The target was a DUF4160 domain-containing protein from Cytophagales.

Target sequence: MPRVLTIQGYIFYFFAADCAERAHMHVKKGDASGKLWIKPDIAVFYLKGFKQKEKRQLLKLAEENIAQLTEYWDAYCNN

Starting antibody Fv, numbered sequentially along each chain: VH: QVQLVQSGAEVKKPGSSVKVSCKASGGSFGEHTISWVRQAPGQGLEWMGGILALIDKTNYAQKFQGRVTITADESTSTAYMELSSLRSEDTAVYYCARRSSEPGALAFWGQGTLVTVSS VL: DIQMTQSPSSLSASVGDRVTITCRASQSIRNLLNWYQQKPGKAPKLLIYADHILQSGVPSRFSGSGSGTDFTLTISSLQPEDFATYYCQQIYKYPLTFGQGTKVEIK

Modelled complex:
Amino acid sequence: MPRVLTIQGYIFYFFAADCAERAHMHVKKGDASGKLWIKPDIAVFYLKGFKQKEKRQLLKLAEENIAQLTEYWDAYCNN
Amino acid sequence: QVQLVQSGAEVKKPGSSVKVSCKASGGSFGEHTISWVRQAPGQGLEWMGGILALIDKTNYAQKFQGRVTITADESTSTAYMELSSLRSEDTAVYYCARRSSEPGALAFWGQGTLVTVSS
Amino acid sequence: DIQMTQSPSSLSASVGDRVTITCRASQSIRNLLNWYQQKPGKAPKLLIYADHILQSGVPSRFSGSGSGTDFTLTISSLQPEDFATYYCQQIYKYPLTFGQGTKVEIK
Repeated sequence: MPRVLTIQGYIFYFFAADCAERAHMHVKKGDASGKLWIKPDIAVFYLKGFKQKEKRQLLKLAEENIAQLTEYWDAYCNN
Repeated sequence: QVQLVQSGAEVKKPGSSVKVSCKASGGSFGEHTISWVRQAPGQGLEWMGGILALIDKTNYAQKFQGRVTITADESTSTAYMELSSLRSEDTAVYYCARRSSEPGALAFWGQGTLVTVSS
Repeated sequence: DIQMTQSPSSLSASVGDRVTITCRASQSIRNLLNWYQQKPGKAPKLLIYADHILQSGVPSRFSGSGSGTDFTLTISSLQPEDFATYYCQQIYKYPLTFGQGTKVEIK
């Protein structure tokens, strides 16, 4: 399980099996979890257990780091 | 269910601006991109841009960059598209649309707003 | 920008006919293609996303297939209510371009 980015307590990661799907990142912090599509840009699939402020934070962080997230996905999944 | 209701038809003079509203109901606002798509009479669909309201993130088609401004107001669950420096070629029906959880799959559409630009 | 080219631009067919509409992307878009139906005076309606997945409530006579650059929408048995214009759309990269449309007319 590659952990692509950990920042402000948010962990962005994906599983090896995920390469069969559209490019995305799982995100978690404590018991809260979610899934974000990353191409062509950030899109929420779901967010569970996050407060509204946390949703803003994690989306902002994902947007600011989208090049890194996408590059890691592409390199790992040979996309 | 998600519903999108747009402001009414408008008649504008060349060189002026128009601002179309799109009020969303029946779902979370701001977590999903609202896109704006236009259609000139007898022509196809043209993607103009969109907004992810929760983080105020916009994307514009280069063709409209500099003339279009897309905004959102979370307190009223309303997105807006403003097009400036209008010309006759901007006569079209303007749609707002919201994606489902699948990226870019525009599952929910407003009823459309006819904007007529004539001198 | 990724250009989306549909063919044919229009067609006439009878009720019961099998109708095939194609969409070609100017570069690979993987499976990131949607199909929409639009009837006169109405907003577009999503039919298919991810090139082959039927949107909820869409009749099973509609199907999609494709790979990379070449995509097909098929109506297995054309019905009177299928008179409409059909659009493909790529969502691989911005701007999220549409094809020019295919008008299906009932004979």

Every structure and outcome here is a computed view of the interface, and none is a laboratory result.

Carrying heavy L54D, the predicted complex appeared far less stable than the starting design, the first reference. Heavy Leu54, in CDR-H2, had rested against the target's helical Lys55, Arg56 and Leu59, with a backbone hydrogen bond to Arg56. The mutant could not be placed reliably. Despite the positive charges nearby, the site probably needed a nonpolar partner for leucine and the aliphatic stems of lysine and arginine.

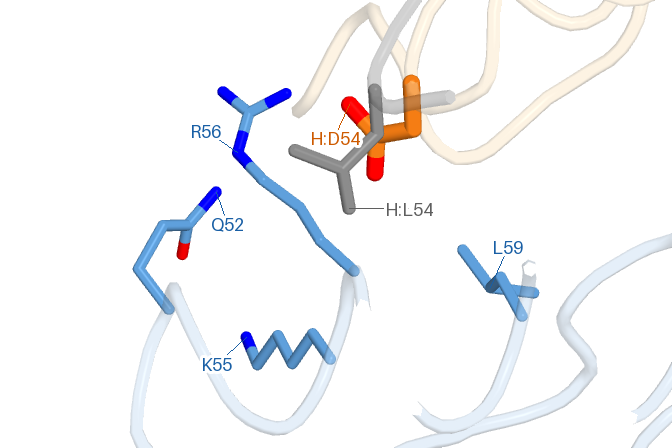
Heavy L54D beside target Lys55, Arg56 and Leu59, with the old side chain gray, the new one orange and target residues blue. Throughout, dashed lines are the polar contacts of just the one model drawn; the description keeps to bonds found in a majority of the models.

With heavy L54Q, binding was likely to be far poorer. Again no dependable arrangement emerged. Glutamine is neutral, so the problem at this position was probably less about charge than about losing leucine's hydrophobic surface.

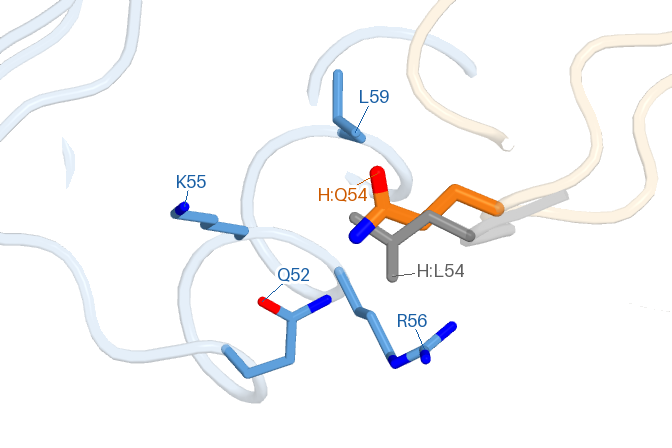
Heavy L54Q with target Gln52, Lys55, Arg56 and Leu59.

The heavy E31P+L52F mutant was a far weaker predicted binder than the reference. Heavy Glu31 had formed a salt bridge with target Lys55, while heavy Leu52 only grazed target Ile42. The mutant's placement was uncertain. Proline removed a charge and constrained CDR-H1, and phenylalanine added bulk to CDR-H2, but their effects could not be separated.

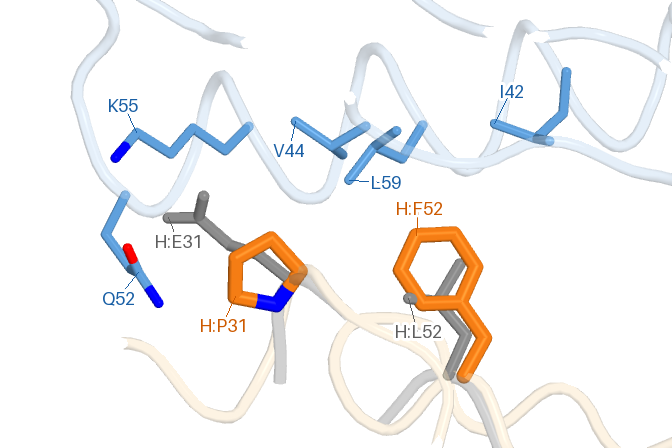
Heavy E31P+L52F with target Ile42, Val44 and Lys55.

Carrying light I91D, the modelled complex appeared far more stable, and this mutant became the reference. Light Ile91, in CDR-L3, had hardly reached target Pro40, whereas aspartate formed a salt bridge with Arg22 in a target loop. Heavy Glu102 came to lie against target Phe45, heavy Pro103 left target Trp37, and heavy Arg99 ended up near the like-charged Arg22. Giving that arginine an acidic partner from the light chain plausibly outweighed these costs.

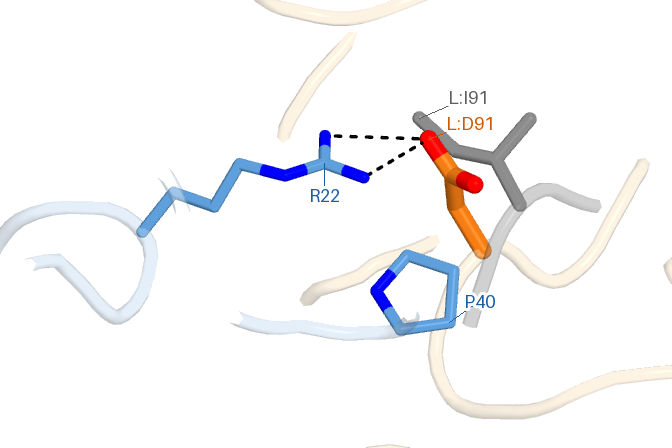
Light I91D with target Arg22 and Pro40.

With heavy L54D+E102F, binding was expected to be far poorer. The mutations replaced the leucine on the target helix and the glutamate beside target Phe45, and left no trustworthy model of the complex. The earlier result with heavy L54D alone suggested that it was enough to explain the loss.

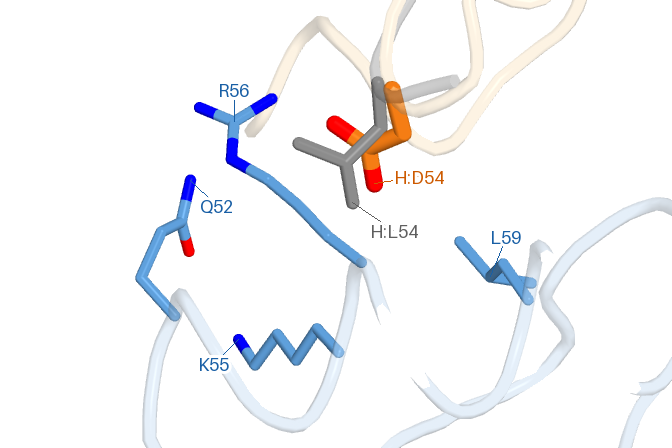
Heavy L54D, laid onto the earlier design's pose, with target Lys55, Arg56 and Leu59.

The light R30Y mutant was an equivalent binder in prediction, so the reference stayed. Light Arg30, in CDR-L1, had brushed target Cys19 and Asn78, and tyrosine brushed target Asn78 and Asn79. Such marginal contact probably made the choice of side chain unimportant.

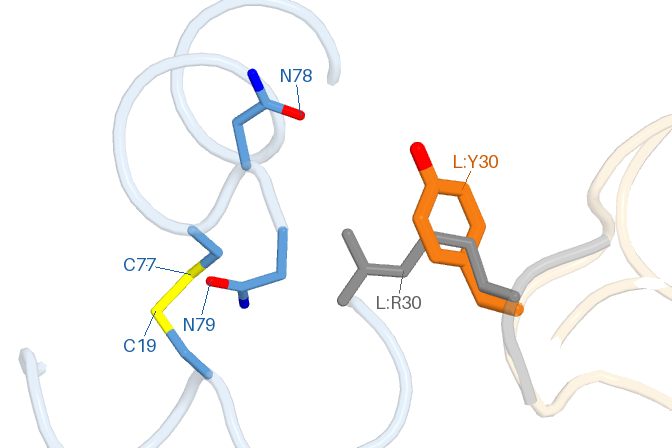
Light R30Y with target Cys19, Asn78 and Asn79.

Carrying heavy L52K+light Y92S, the computed complex appeared about as stable as the reference. Heavy Leu52 had leaned on target Ile42. Lysine kept that contact, hydrogen-bonded to the Ile42 backbone and formed salt bridges with target Asp41 and Glu63. However, heavy Lys57 lost its bridge to Asp41, heavy Glu31 lost target Lys55, and heavy Leu54 lost target Leu59, so gains and losses may have cancelled. Light residue 92 stayed at the fringe of target Lys39 and Pro40.

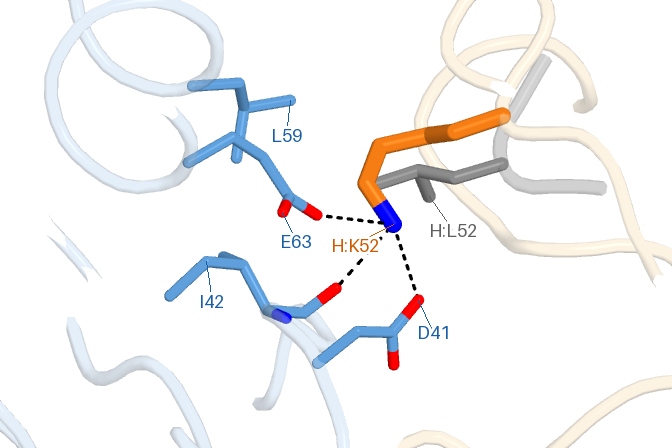
Heavy L52K with target Asp41, Ile42 and Glu63.

With heavy N59D+light Y92L, binding was likely to be comparable. Heavy Asn59 had hydrogen-bonded to target Asp41, and aspartate instead put a like charge beside it. Light Leu92 was as peripheral as the tyrosine. The contacts did not explain why the apparent repulsion cost so little.

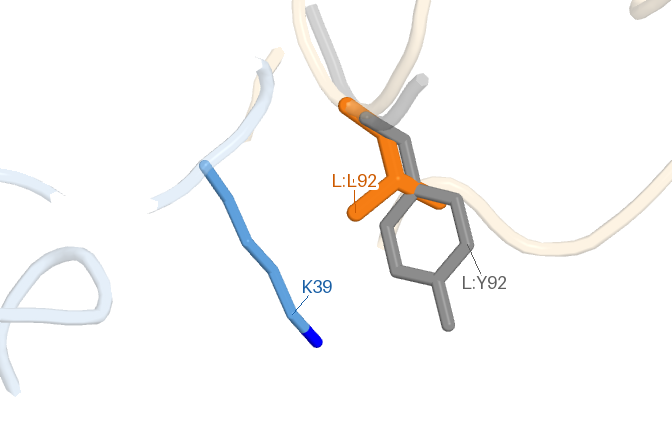
Light Y92L with target Lys39.

The light L96K mutant was a weaker predicted binder. Light Leu96, in CDR-L3, had only skimmed target Pro40. Lysine formed a salt bridge with target Asp41, as did heavy Arg99, but heavy Lys57 and Asn59 lost their bonds to that residue, and heavy Glu102 left target Phe45. The new charge seemed to displace existing partners and may have been costly to bury.

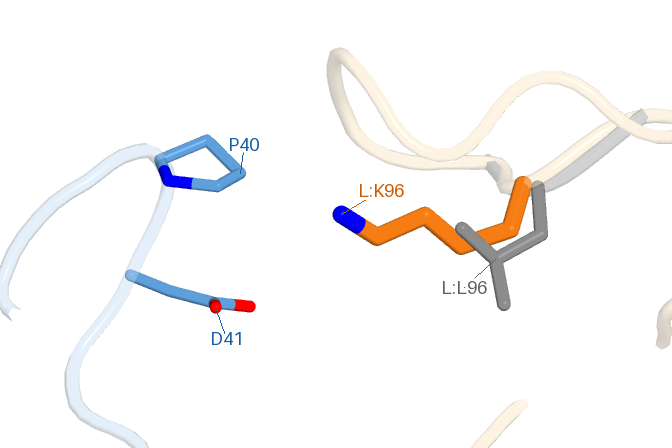
Light L96K with target Pro40 and Asp41, the old binder laid onto the new pose.

Carrying heavy L54F+light L96Q, the modelled complex appeared less stable. Heavy Phe54 covered the same target residues as leucine and reached Gln52, but lacked the backbone hydrogen bond to Arg56. Light Gln96 made no lasting contact with the target. Either an ill-fitting ring or the loss of the light-chain leucine could have been responsible.

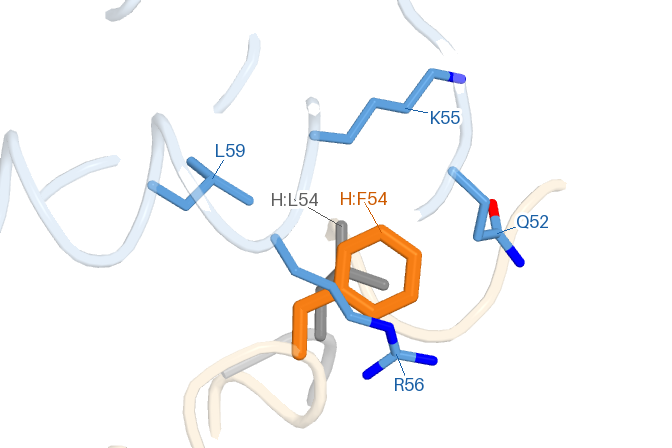
Heavy L54F with target Gln52, Lys55, Arg56 and Leu59.

With heavy S101A+G104N, binding was expected to be better, and the pair entered the reference. In CDR-H3, heavy Ala101 preserved serine's contact with target Phe45 and its backbone hydrogen bond to target Trp37, neither of which needed a hydroxyl. Heavy Gly104 had scarcely met the target, whereas asparagine lay against Trp37 and hydrogen-bonded to the target's Lys39 backbone. Light Leu96 settled onto target Pro40, and heavy Arg99 no longer crowded target Arg22. A closer fit may explain the gain, which came despite lost salt bridges from light Asp91 to Arg22 and from heavy Lys57 to target Asp41.

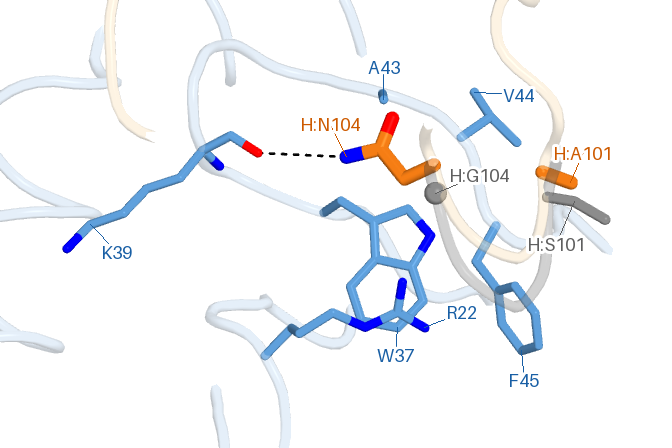
Heavy S101A+G104N with target Trp37, Lys39 and Phe45.

The heavy I55F+light K93I mutant was a far weaker predicted binder and had no well-defined position on the target. Heavy Ile55 had nestled among the target's helical Arg56, Leu59, Lys60 and Glu63, while light Lys93 only grazed target Pro40. An oversized ring against the helix was the likelier cause, though it was not tested alone.

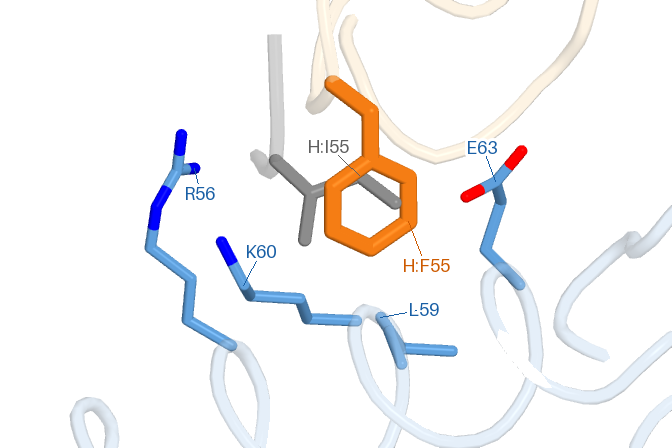
Heavy I55F with target Arg56, Leu59, Lys60 and Glu63.

Carrying light Y92N, the computed complex appeared about as stable as the reference. The tyrosine now rested against target Lys39, and asparagine merely brushed Lys39 and Pro40. The ring's contact therefore seemed dispensable.

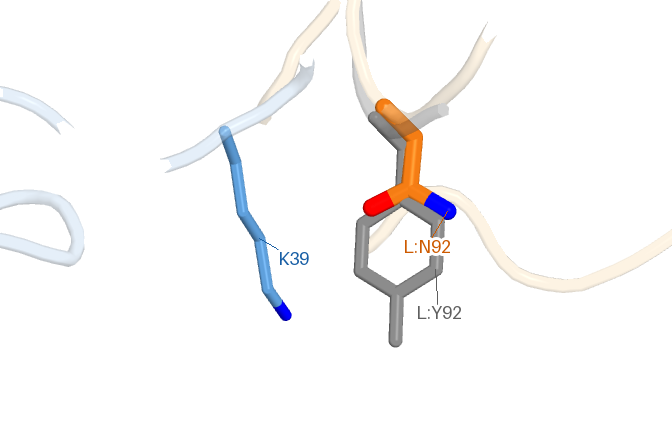
Light Y92N with target Lys39.

With heavy L54F+light Y94F, binding was likely to be poorer. Heavy Phe54 kept the backbone hydrogen bond this time but lost target Lys55, and neighbouring heavy Ile55 lost target Arg56. Light Phe94 retained tyrosine's contacts with target Pro40 and Asp41, though heavy Arg99 left Pro40. Both mutants containing heavy L54F had now fallen short, suggesting, without proving, that the helix preferred leucine's shape.

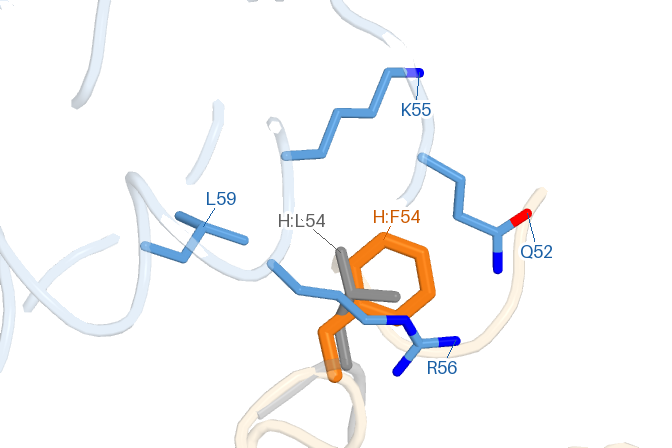
Heavy L54F with target Lys55, Arg56 and Leu59.

The heavy T33I+light Y94L mutant was a stronger predicted binder and became the reference. Heavy Thr33, in CDR-H1, had hardly reached target Ile42, whereas isoleucine sat against Ala43 on a target strand. Light Leu94 still covered target Pro40 and Asp41. Heavy Arg99 gained a salt bridge with Asp41, while heavy Asn104 and light Asp91 gained contacts with target Arg22. Hydrogen bonds from heavy Asn59 to Asp41 and from heavy Asn104 to target Lys39 were lost. Better nonpolar fit and rearranged charge pairing may both have helped, and neither mutation could be credited alone.

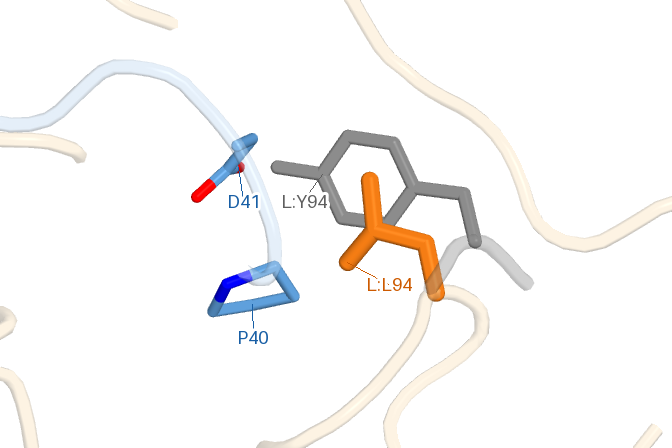
Light Y94L with target Pro40 and Asp41.

Carrying heavy E102F+light Y92D, the modelled complex appeared about as stable as the reference, which was kept. Heavy Phe102 added target Trp37 to glutamate's contact with target Phe45, and heavy Asn104 regained its hydrogen bond to the target's Lys39 backbone. Light Asp92 remained marginal, forming no salt bridge with Lys39. The contacts did not reveal why the extra aromatic packing brought no net gain.

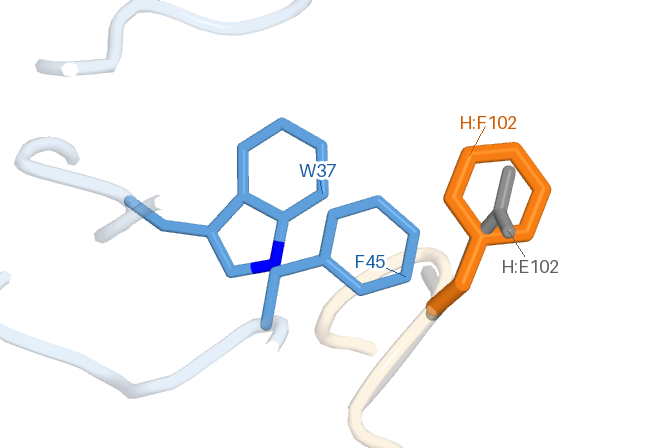
Heavy E102F with target Trp37 and Phe45.

The best design combined heavy T33I+S101A+G104N with light I91D+Y94L. It had a confidently modelled interface and was predicted to bind far better than the start.

Final sequence: VH: QVQLVQSGAEVKKPGSSVKVSCKASGGSFGEHIISWVRQAPGQGLEWMGGILALIDKTNYAQKFQGRVTITADESTSTAYMELSSLRSEDTAVYYCARRSAEPNALAFWGQGTLVTVSS VL: DIQMTQSPSSLSASVGDRVTITCRASQSIRNLLNWYQQKPGKAPKLLIYADHILQSGVPSRFSGSGSGTDFTLTISSLQPEDFATYYCQQDYKLPLTFGQGTKVEIK

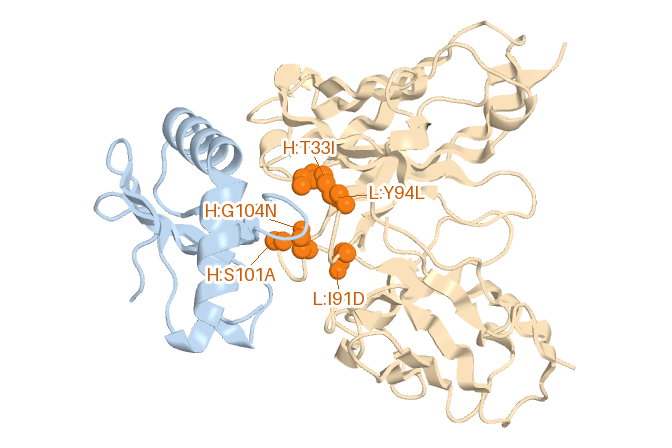
The whole final complex, with the target pale blue, the binder pale orange and side chains that differ from the start as orange spheres.

On the target helix, the predictions favored aliphatic side chains at heavy 54 and 55, lying against Leu59 and the stems of its charged neighbours. Around them, heavy Glu31, Glu74 and Lys57 paired with target Lys55, Arg56 and Glu63, respectively. Target Arg22 was well served by aspartate at light 91, the only single mutation to improve predicted binding, and target Asp41 was paired with heavy Arg99. The target strands suited heavy Ile33 against Ala43, and heavy Ala101 and Asn104 against Phe45 and Trp37, while light Leu94 and Leu96 covered target Pro40. Light 30 and 92 tolerated substitution. The predictions argued against polar residues at heavy 54 and lysine at light 96 and, less conclusively, against aromatic rings at heavy 54 or 55. Additional salt bridges brought no predicted benefit where they displaced existing ones.